# Editing an antibody against a chlorophyte thioesterase domain

The starting design is an antibody Fv, made of heavy-chain (HC) and light-chain (LC) variable domains, modelled against a thioesterase domain-containing protein from core chlorophytes. All structures and binding effects here are computed, not measured.

Target: MASLFPAIIGSRFPGTVYASQTLRFRAPALVGQAVTATVTVQRVSGRRVTFATSVVAAGSGQVLVDGEALALLPRE

Starting design: VH: QVQLVQSGAEVKKPGASVKVSCKASGYTSELSPFGWFRQAPGQGLEWIGDIIPIYNAINYNEIFKGKATMTADTSTNTAYMELSSLRSEDTAVYYCSRTGGEVGYLYWGQGTLVTVSS VL: DIQMTQRPDSLSASVGDRVTMSCKSSQSLYFVHTRENELTWYQQKPGQPPKLLIYWGSNRYSGVPDRFSGSGSGTDFTFTISSLQPEDIATYYCQNDLQFPLTFGQGTKVEIK

Here is the predicted structure of the unmutated complex.
Amino acid sequence: MASLFPAIIGSRFPGTVYASQTLRFRAPALVGQAVTATVTVQRVSGRRVTFATSVVAAGSGQVLVDGEALALLPRE
Amino acid sequence: QVQLVQSGAEVKKPGASVKVSCKASGYTSELSPFGWFRQAPGQGLEWIGDIIPIYNAINYNEIFKGKATMTADTSTNTAYMELSSLRSEDTAVYYCSRTGGEVGYLYWGQGTLVTVSS
Amino acid sequence: DIQMTQRPDSLSASVGDRVTMSCKSSQSLYFVHTRENELTWYQQKPGQPPKLLIYWGSNRYSGVPDRFSGSGSGTDFTFTISSLQPEDIATYYCQNDLQFPLTFGQGTKVEIK
Repeated sequence: MASLFPAIIGSRFPGTVYASQTLRFRAPALVGQAVTATVTVQRVSGRRVTFATSVVAAGSGQVLVDGEALALLPRE
Repeated sequence: QVQLVQSGAEVKKPGASVKVSCKASGYTSELSPFGWFRQAPGQGLEWIGDIIPIYNAINYNEIFKGKATMTADTSTNTAYMELSSLRSEDTAVYYCSRTGGEVGYLYWGQGTLVTVSS
Repeated sequence: DIQMTQRPDSLSASVGDRVTMSCKSSQSLYFVHTRENELTWYQQKPGQPPKLLIYWGSNRYSGVPDRFSGSGSGTDFTFTISSLQPEDIATYYCQNDLQFPLTFGQGTKVEIK
């Protein structure tokens, strides 16, 4: 599930380096459960972008995993 | 060229509110925040917070939470900062600024003097 | 919060003098993923907004005269004007650009004798 975040970030911001990720497991996921991964910009400082990241159960909207990702924009 | 034009000077009484605007022109990245800074007469600079308008991502310096409220309008490329419950110690020049990508806060508005007097 | 301490608070020098000032941070400003020190120097002339001169501790922004330079790393930084000019009368600020809250030194005011 957490591997979705680098893919989303890399797609939206090509050339970024995925530097770190924190994870908090809020609830167990069921086998075969549909989920939605979300990545939201929270802070930008220079080349550093911090994203709020979450995985929620598709039907209920229950948060299964949340955390923060740090990515580095390419040099200009 | 990137330019930031702020609204004009304000004179307010204690307890009032003021809303300062900052209109940007020229190209900046969608990730470039509008930063707000305070400088009291004869004093140094303080960071109030920043806003990234497209994402409505707002970060406050803790000492300004409850005092400052930042908003933005992406259609007009304009950031706003509202100061509430004004006191005489809120008298200062307030600057808006935008980052120049990796170099930090590069573009600055002309400043807005807010005077709070009885 | 990262505290920024500048010295001296003010200085007076003659045109042509070499001027130096220091900036110390309470925590290292070195960021391992970029390998840069996230320290910025600004010049502020009376009645004007700040002007960015130096970023990443030592990188001069485009169009900034060669007489302005920055050096140091970690917690200890130095700003130098190699030959002071009359137009360099200003207050100079260092800024933590590593983490929120963004913080400034109290400034070093430079005057001409």

Numbering runs sequentially along each chain. Binder residues carry HC or LC; unprefixed residues belong to the target.

HC Leu31 rests on a hydrophobic patch of Phe13, Val41, Val44 and Leu73, while HC Ile52, HC Tyr55, HC Ala57 and HC Asn59 line the strand from Val41 to Val44. Three salt bridges pair HC Glu30 with Arg12, LC Glu36 with Arg75, and LC Glu38 with Arg48. Each round is compared with the working design, the best so far.

## Round 1

Q: Up, down, or flat: binding after LC Gln99→Leu?

A: Flat, by prediction, so the edit is dropped. This CDR-L3 glutamine only grazes Arg48, and leucine makes no lasting contact, so little seems to be at stake.

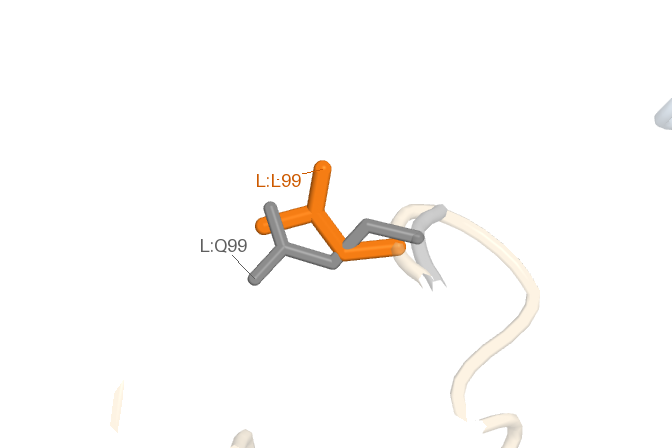
LC Gln99→Leu, with the old side chain gray and the new orange; target residues, blue in other close-ups, are too distant to appear. Throughout, dashed lines are the polar contacts of just the one model drawn; some don't hold up in repeat predictions, and the text doesn't count them.

## Round 2

Q: Are HC Tyr55→Phe, HC Gly101→Ala and LC His33→Gln together likely to strengthen binding?

A: No, they are predicted to weaken it and are discarded. HC Phe55 adds Arg12 and Phe13 to its Val41 contact, LC Gln33 reaches Leu70 as well as Ala19, and HC Ala101, like glycine, only skims the target. However, the Arg12 salt bridge disappears, HC Leu31 leaves Val41, and HC Asn59 leaves Arg43. These losses may outweigh the gains, though no single edit can be blamed.

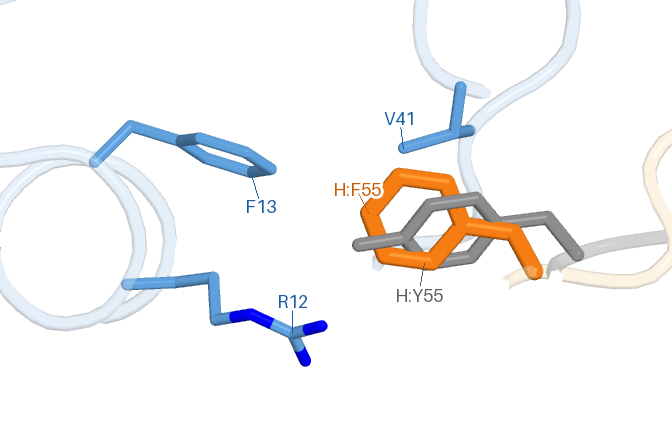
HC Tyr55→Phe beside Arg12, Phe13 and Val41.

## Round 3

Q: True or false: HC Asn59→Trp makes the antibody a weaker binder.

A: True, modelled binding weakens, so asparagine stays. In CDR-H2 it hydrogen-bonds to the Gln42 backbone and lies against Arg43. Tryptophan instead meets Phe13, Val41 and Val44 with the antibody docked differently, suggesting that its bulk does not suit the original arrangement.

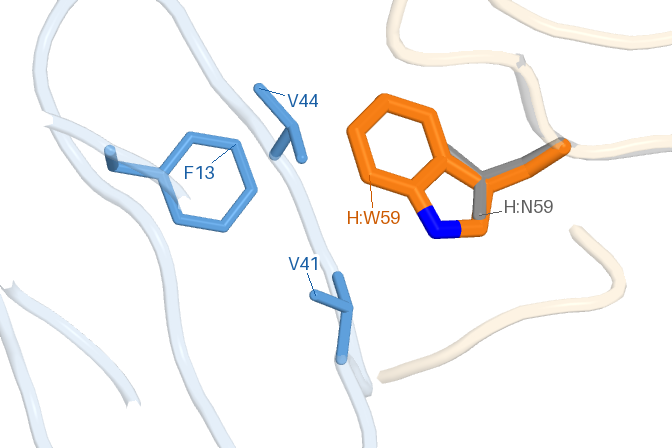
HC Asn59→Trp with Phe13, Val41 and Val44, the old binder superimposed on the new pose.

## Round 4

Q: Up, down, or flat: binding after LC Leu98→Ile?

A: Flat in the model, and leucine remains. Both residues hydrogen-bond to Arg48 through their own backbone, which probably explains why the swap matters little.

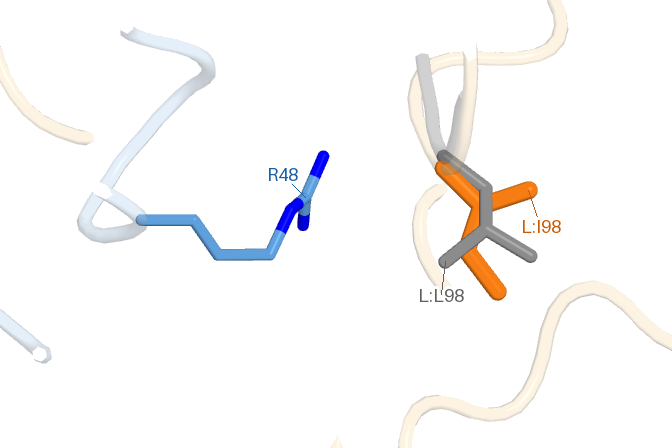
LC Leu98→Ile beside Arg48.

## Round 5

Q: Is HC Leu31→Tyr likely to strengthen binding?

A: No, it is expected to weaken it and is not kept. The CDR-H1 leucine covers Phe13, Val41, Val44 and Leu73, whereas tyrosine touches Leu73 and Pro74 in an altered pose. The larger, hydroxyl-bearing ring may fit the hydrophobic patch poorly.

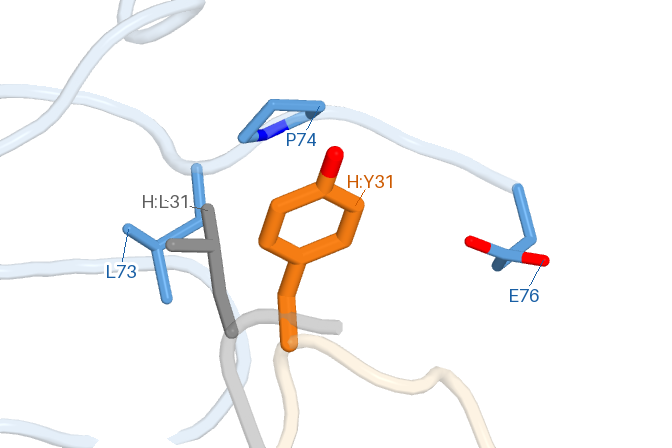
HC Leu31→Tyr with Leu73, Pro74 and Glu76, the old binder superimposed on the new pose.

## Round 6

Q: True or false: LC Asp97→Tyr weakens binding.

A: False, predicted binding strengthens, and the edit joins the working design. Aspartate uses its backbone to hydrogen-bond with Ser45 and Arg48. Tyrosine keeps the Arg48 bond, lies against Ser45 and Gly46, and hydrogen-bonds to the Gly46 backbone. Such small target residues plausibly leave room for a broad ring to settle close to the main chain.

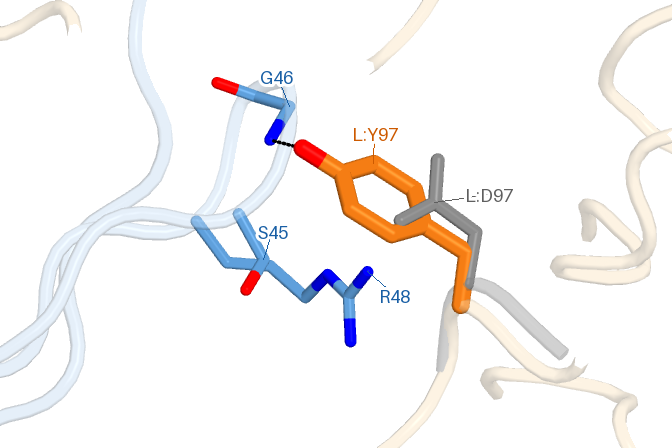
LC Asp97→Tyr with Ser45, Gly46 and Arg48.

## Round 7

Q: Up, down, or flat: binding after HC Ala57→Phe, LC Phe31→Thr and LC Phe100→Ile?

A: Far down, by prediction, and none is kept. Beforehand, HC Ala57 touches Gln42, LC Phe31 covers Arg48, Leu70 and Leu72, and LC Phe100 meets Arg43. The variant cannot be placed reliably, so its contacts are unknown. Losing two aromatic rings or crowding Gln42 could each contribute.

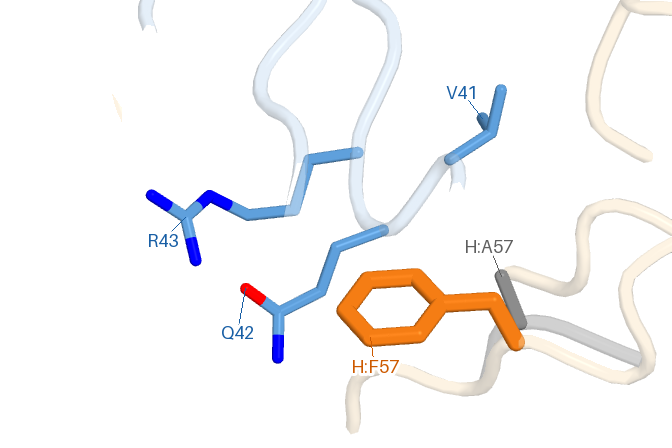
HC Ala57→Phe near Val41, Gln42 and Arg43, the variant overlaid on the earlier pose.

## Round 8

Q: Are HC Gly101→Leu, HC Glu102→Pro and LC Glu36→Asp likely to strengthen binding?

A: Yes, computed binding improves, and all three enter the working design. In CDR-H3, HC Leu101 reaches Val44 and Leu73, where glycine hardly engaged the target. HC Pro102 keeps the Arg47 contact and adds Arg75, giving up a hydrogen bond to Glu76 but also removing a negative charge near that acidic residue. LC Asp36 preserves the Arg75 salt bridge.

Elsewhere, HC Pro33 gains Val44 and LC Thr34 gains Arg47, while HC Leu31 loses Leu73 and HC Asn59 loses Arg43. Better hydrophobic burial and less repulsion are plausible causes, but this round cannot separate them.

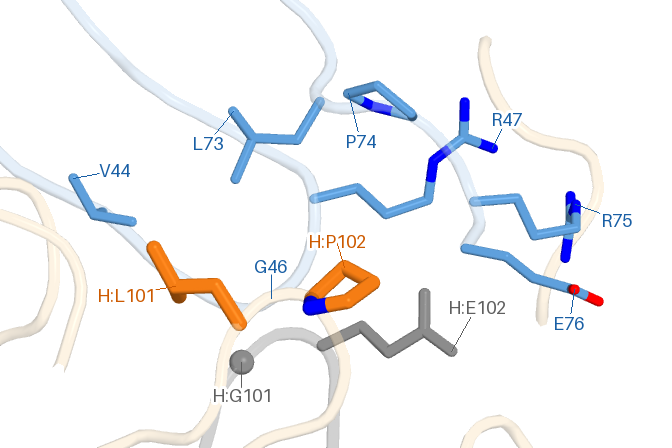
HC Glu102→Pro and HC Gly101→Leu with Val44, Arg47, Leu73, Arg75 and Glu76.

## Round 9

Q: True or false: HC Leu31→Val, HC Ala57→Phe and LC Glu38→Gly make a weaker binder.

A: True, much weaker in the model, so all are dropped. The original residues supply, respectively, hydrophobic packing, the Gln42 contact and the Arg48 salt bridge. No trustworthy pose emerges to show what survives. HC Ala57→Phe again accompanies a large drop, but its own effect is not isolated.

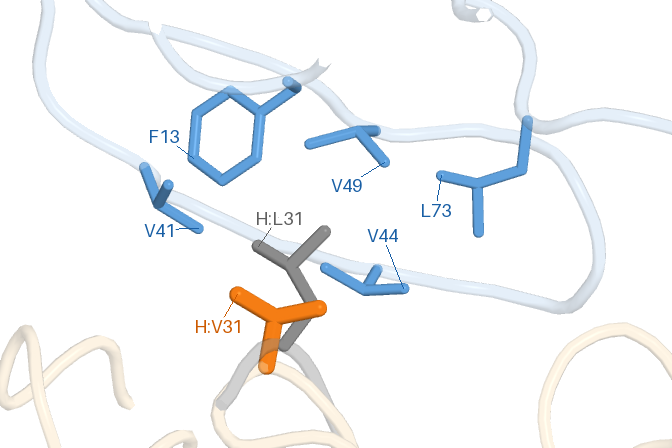
HC Leu31→Val near Phe13, Val41, Val44, Val49 and Leu73, the variant overlaid on the earlier pose.

## Round 10

Q: Up, down, or flat: binding after HC Pro102→Ser?

A: Down, as computed, and proline stays. Serine keeps Arg47 and trades Arg75 packing for a hydrogen bond to the Pro74 backbone. HC Pro33 and HC Leu101 both leave Val44, and LC Thr34 leaves Arg47. Proline's rigid ring may hold the loop in a shape that supports those contacts.

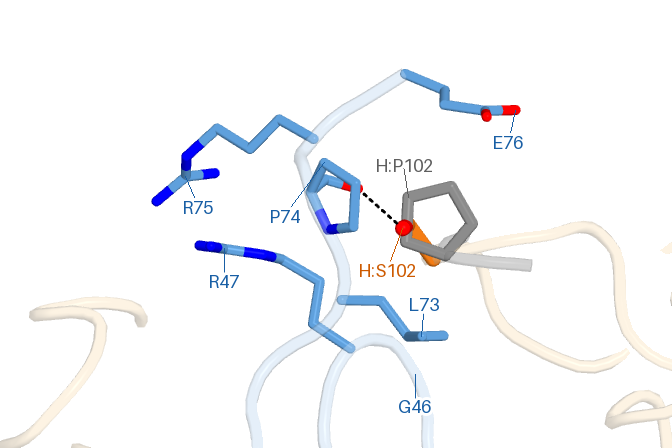
HC Pro102→Ser with Arg47, Pro74 and Arg75.

## Round 11

Q: Is LC Glu38→Lys likely to strengthen binding?

A: No, predicted binding falls sharply, so glutamate remains. This CDR-L1 residue lies against Arg48 and forms a salt bridge with it. The lysine variant has no dependable pose, but replacing attraction with repulsion beside an arginine is a likely explanation.

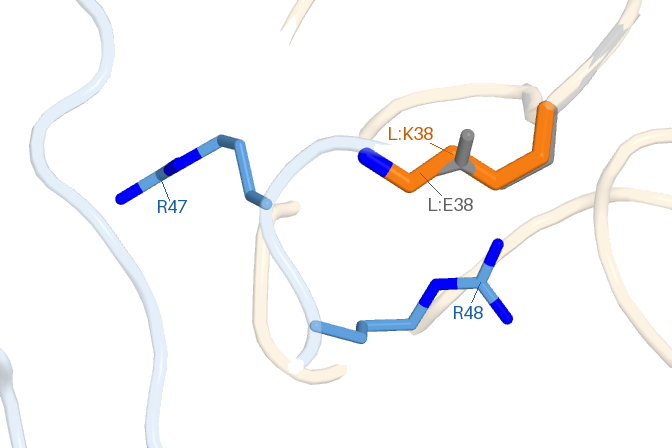
LC Glu38→Lys near Arg47 and Arg48, the variant overlaid on the earlier pose.

## Round 12

Q: True or false: HC Pro102→Trp weakens binding.

A: True, the predicted loss is large, and the edit is rejected. Tryptophan touches Arg47 and Glu76 rather than Arg47 and Arg75. Contacts with Leu73, Arg43 and Leu72 return elsewhere, but HC Pro33 and HC Leu101 again lose Val44. Bulk may compound the loss of rigidity, though the contacts alone do not explain so steep a drop.

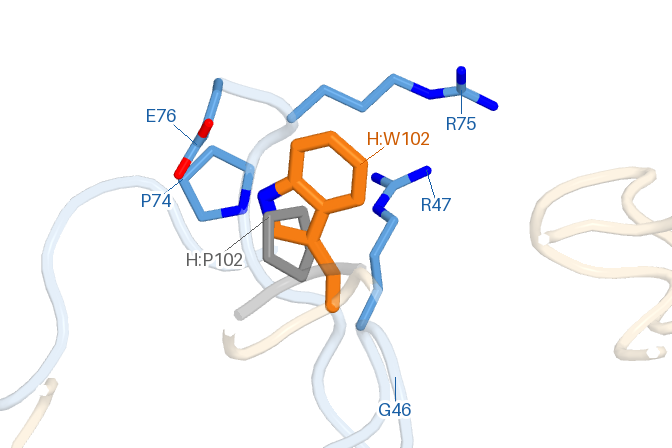
HC Pro102→Trp with Arg47, Arg75 and Glu76.

## Round 13

Q: Up, down, or flat: binding after HC Val103→Ala, LC His33→Tyr and LC Tyr97→Thr?

A: Steeply down in the model, leaving the working design unchanged. HC Ala103 loses only a faint touch on Gly46, and LC Tyr33 retains Ala19 and Leu70. LC Thr97 makes backbone bonds to Ser45 and Arg48 but lacks tyrosine's packing and Gly46 bond. HC Leu101 leaves Val44 and Leu73, and HC Pro33 leaves Val44, although HC Leu31 regains Leu73 and HC Asn59 regains Arg43. Round 6 suggests the lost ring contributes, but the other edits may too.

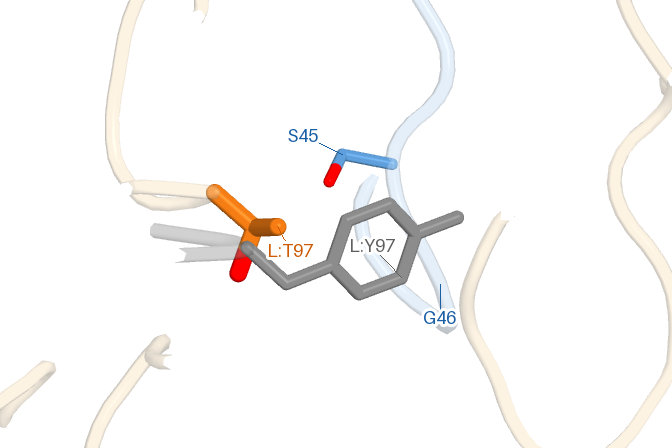
LC Tyr97→Thr beside Ser45 and Gly46.

## Round 14

Q: Is HC Leu31→Thr likely to strengthen binding?

A: No, it is predicted to weaken it, so leucine stays. Leucine now covers Phe13, Val41, Val44 and Val49, whereas threonine merely brushes Phe13 and Val44. The neighbouring HC Glu30 loses its Arg12 salt bridge, while HC Asn59 recovers Arg43. Threonine seems too short and polar for this patch.

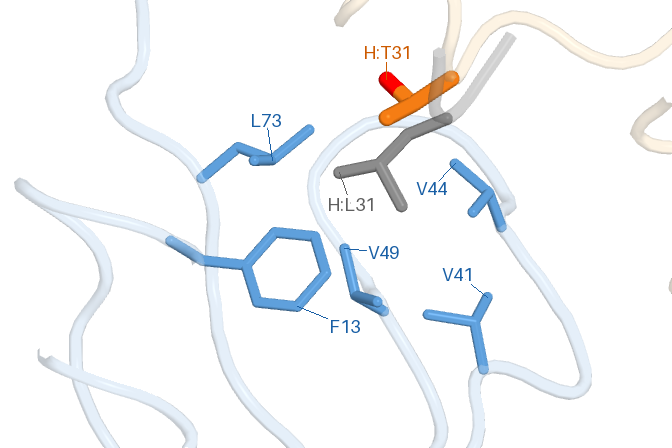
HC Leu31→Thr with Phe13, Val41, Val44, Val49 and Leu73.

## Round 15

Q: True or false: HC Pro102→Asn makes a weaker binder.

A: True, computed binding declines, and proline is retained. Asparagine keeps Arg47 and Arg75 and hydrogen-bonds to the Pro74 and Glu76 backbones, while HC Leu31 regains Leu73 and HC Asn59 regains Arg43. Yet HC Leu101 shifts from Val44 and Leu73 to Glu76, and HC Pro33 leaves Val44. The extra hydrogen bonds apparently cannot repay that lost packing.

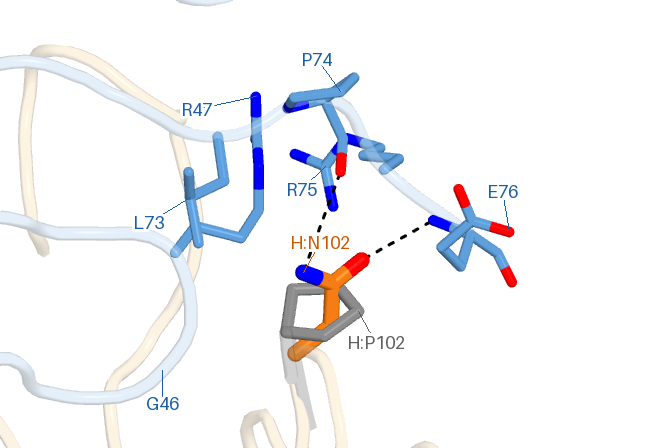
HC Pro102→Asn with Arg47, Pro74, Arg75 and Glu76.

## What the target wants

The best design carries HC Gly101→Leu, HC Glu102→Pro, LC Glu36→Asp and LC Asp97→Tyr. It is predicted to bind far better than the start, with a confidently modelled interface.

Final design: VH: QVQLVQSGAEVKKPGASVKVSCKASGYTSELSPFGWFRQAPGQGLEWIGDIIPIYNAINYNEIFKGKATMTADTSTNTAYMELSSLRSEDTAVYYCSRTGLPVGYLYWGQGTLVTVSS VL: DIQMTQRPDSLSASVGDRVTMSCKSSQSLYFVHTRDNELTWYQQKPGQPPKLLIYWGSNRYSGVPDRFSGSGSGTDFTFTISSLQPEDIATYYCQNYLQFPLTFGQGTKVEIK

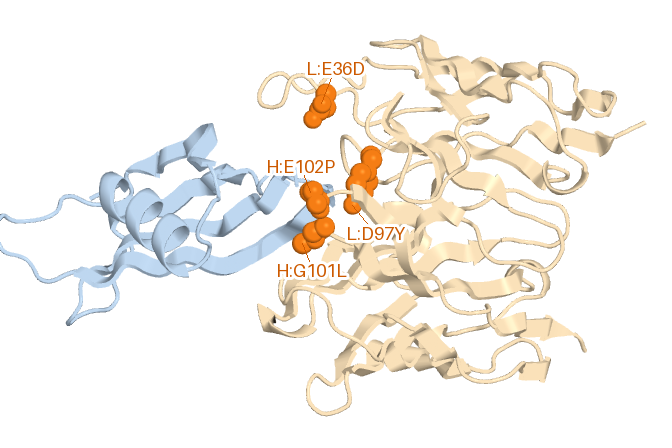
The final complex, with the target pale blue, the binder pale orange and the edited side chains as orange spheres.

The predictions favor leucine-sized hydrophobic side chains at HC 31 and HC 101 around Val44, proline at HC 102, and tyrosine at LC 97 over Ser45 and Gly46. They also favor a compact hydrogen-bonding residue at HC 59 and acids facing the target's arginines, most clearly at LC 38, with HC 30 and LC 36 making similar pairs. Keeping the rings at LC 31 and LC 100 and a small residue at HC 57 looks prudent, though that evidence comes from combined edits.

They disfavor positive charge opposite Arg48, tryptophan at HC 59 or HC 102, bulkier or more polar residues at HC 31, and hydrogen bonds gained at the expense of packing against Val44.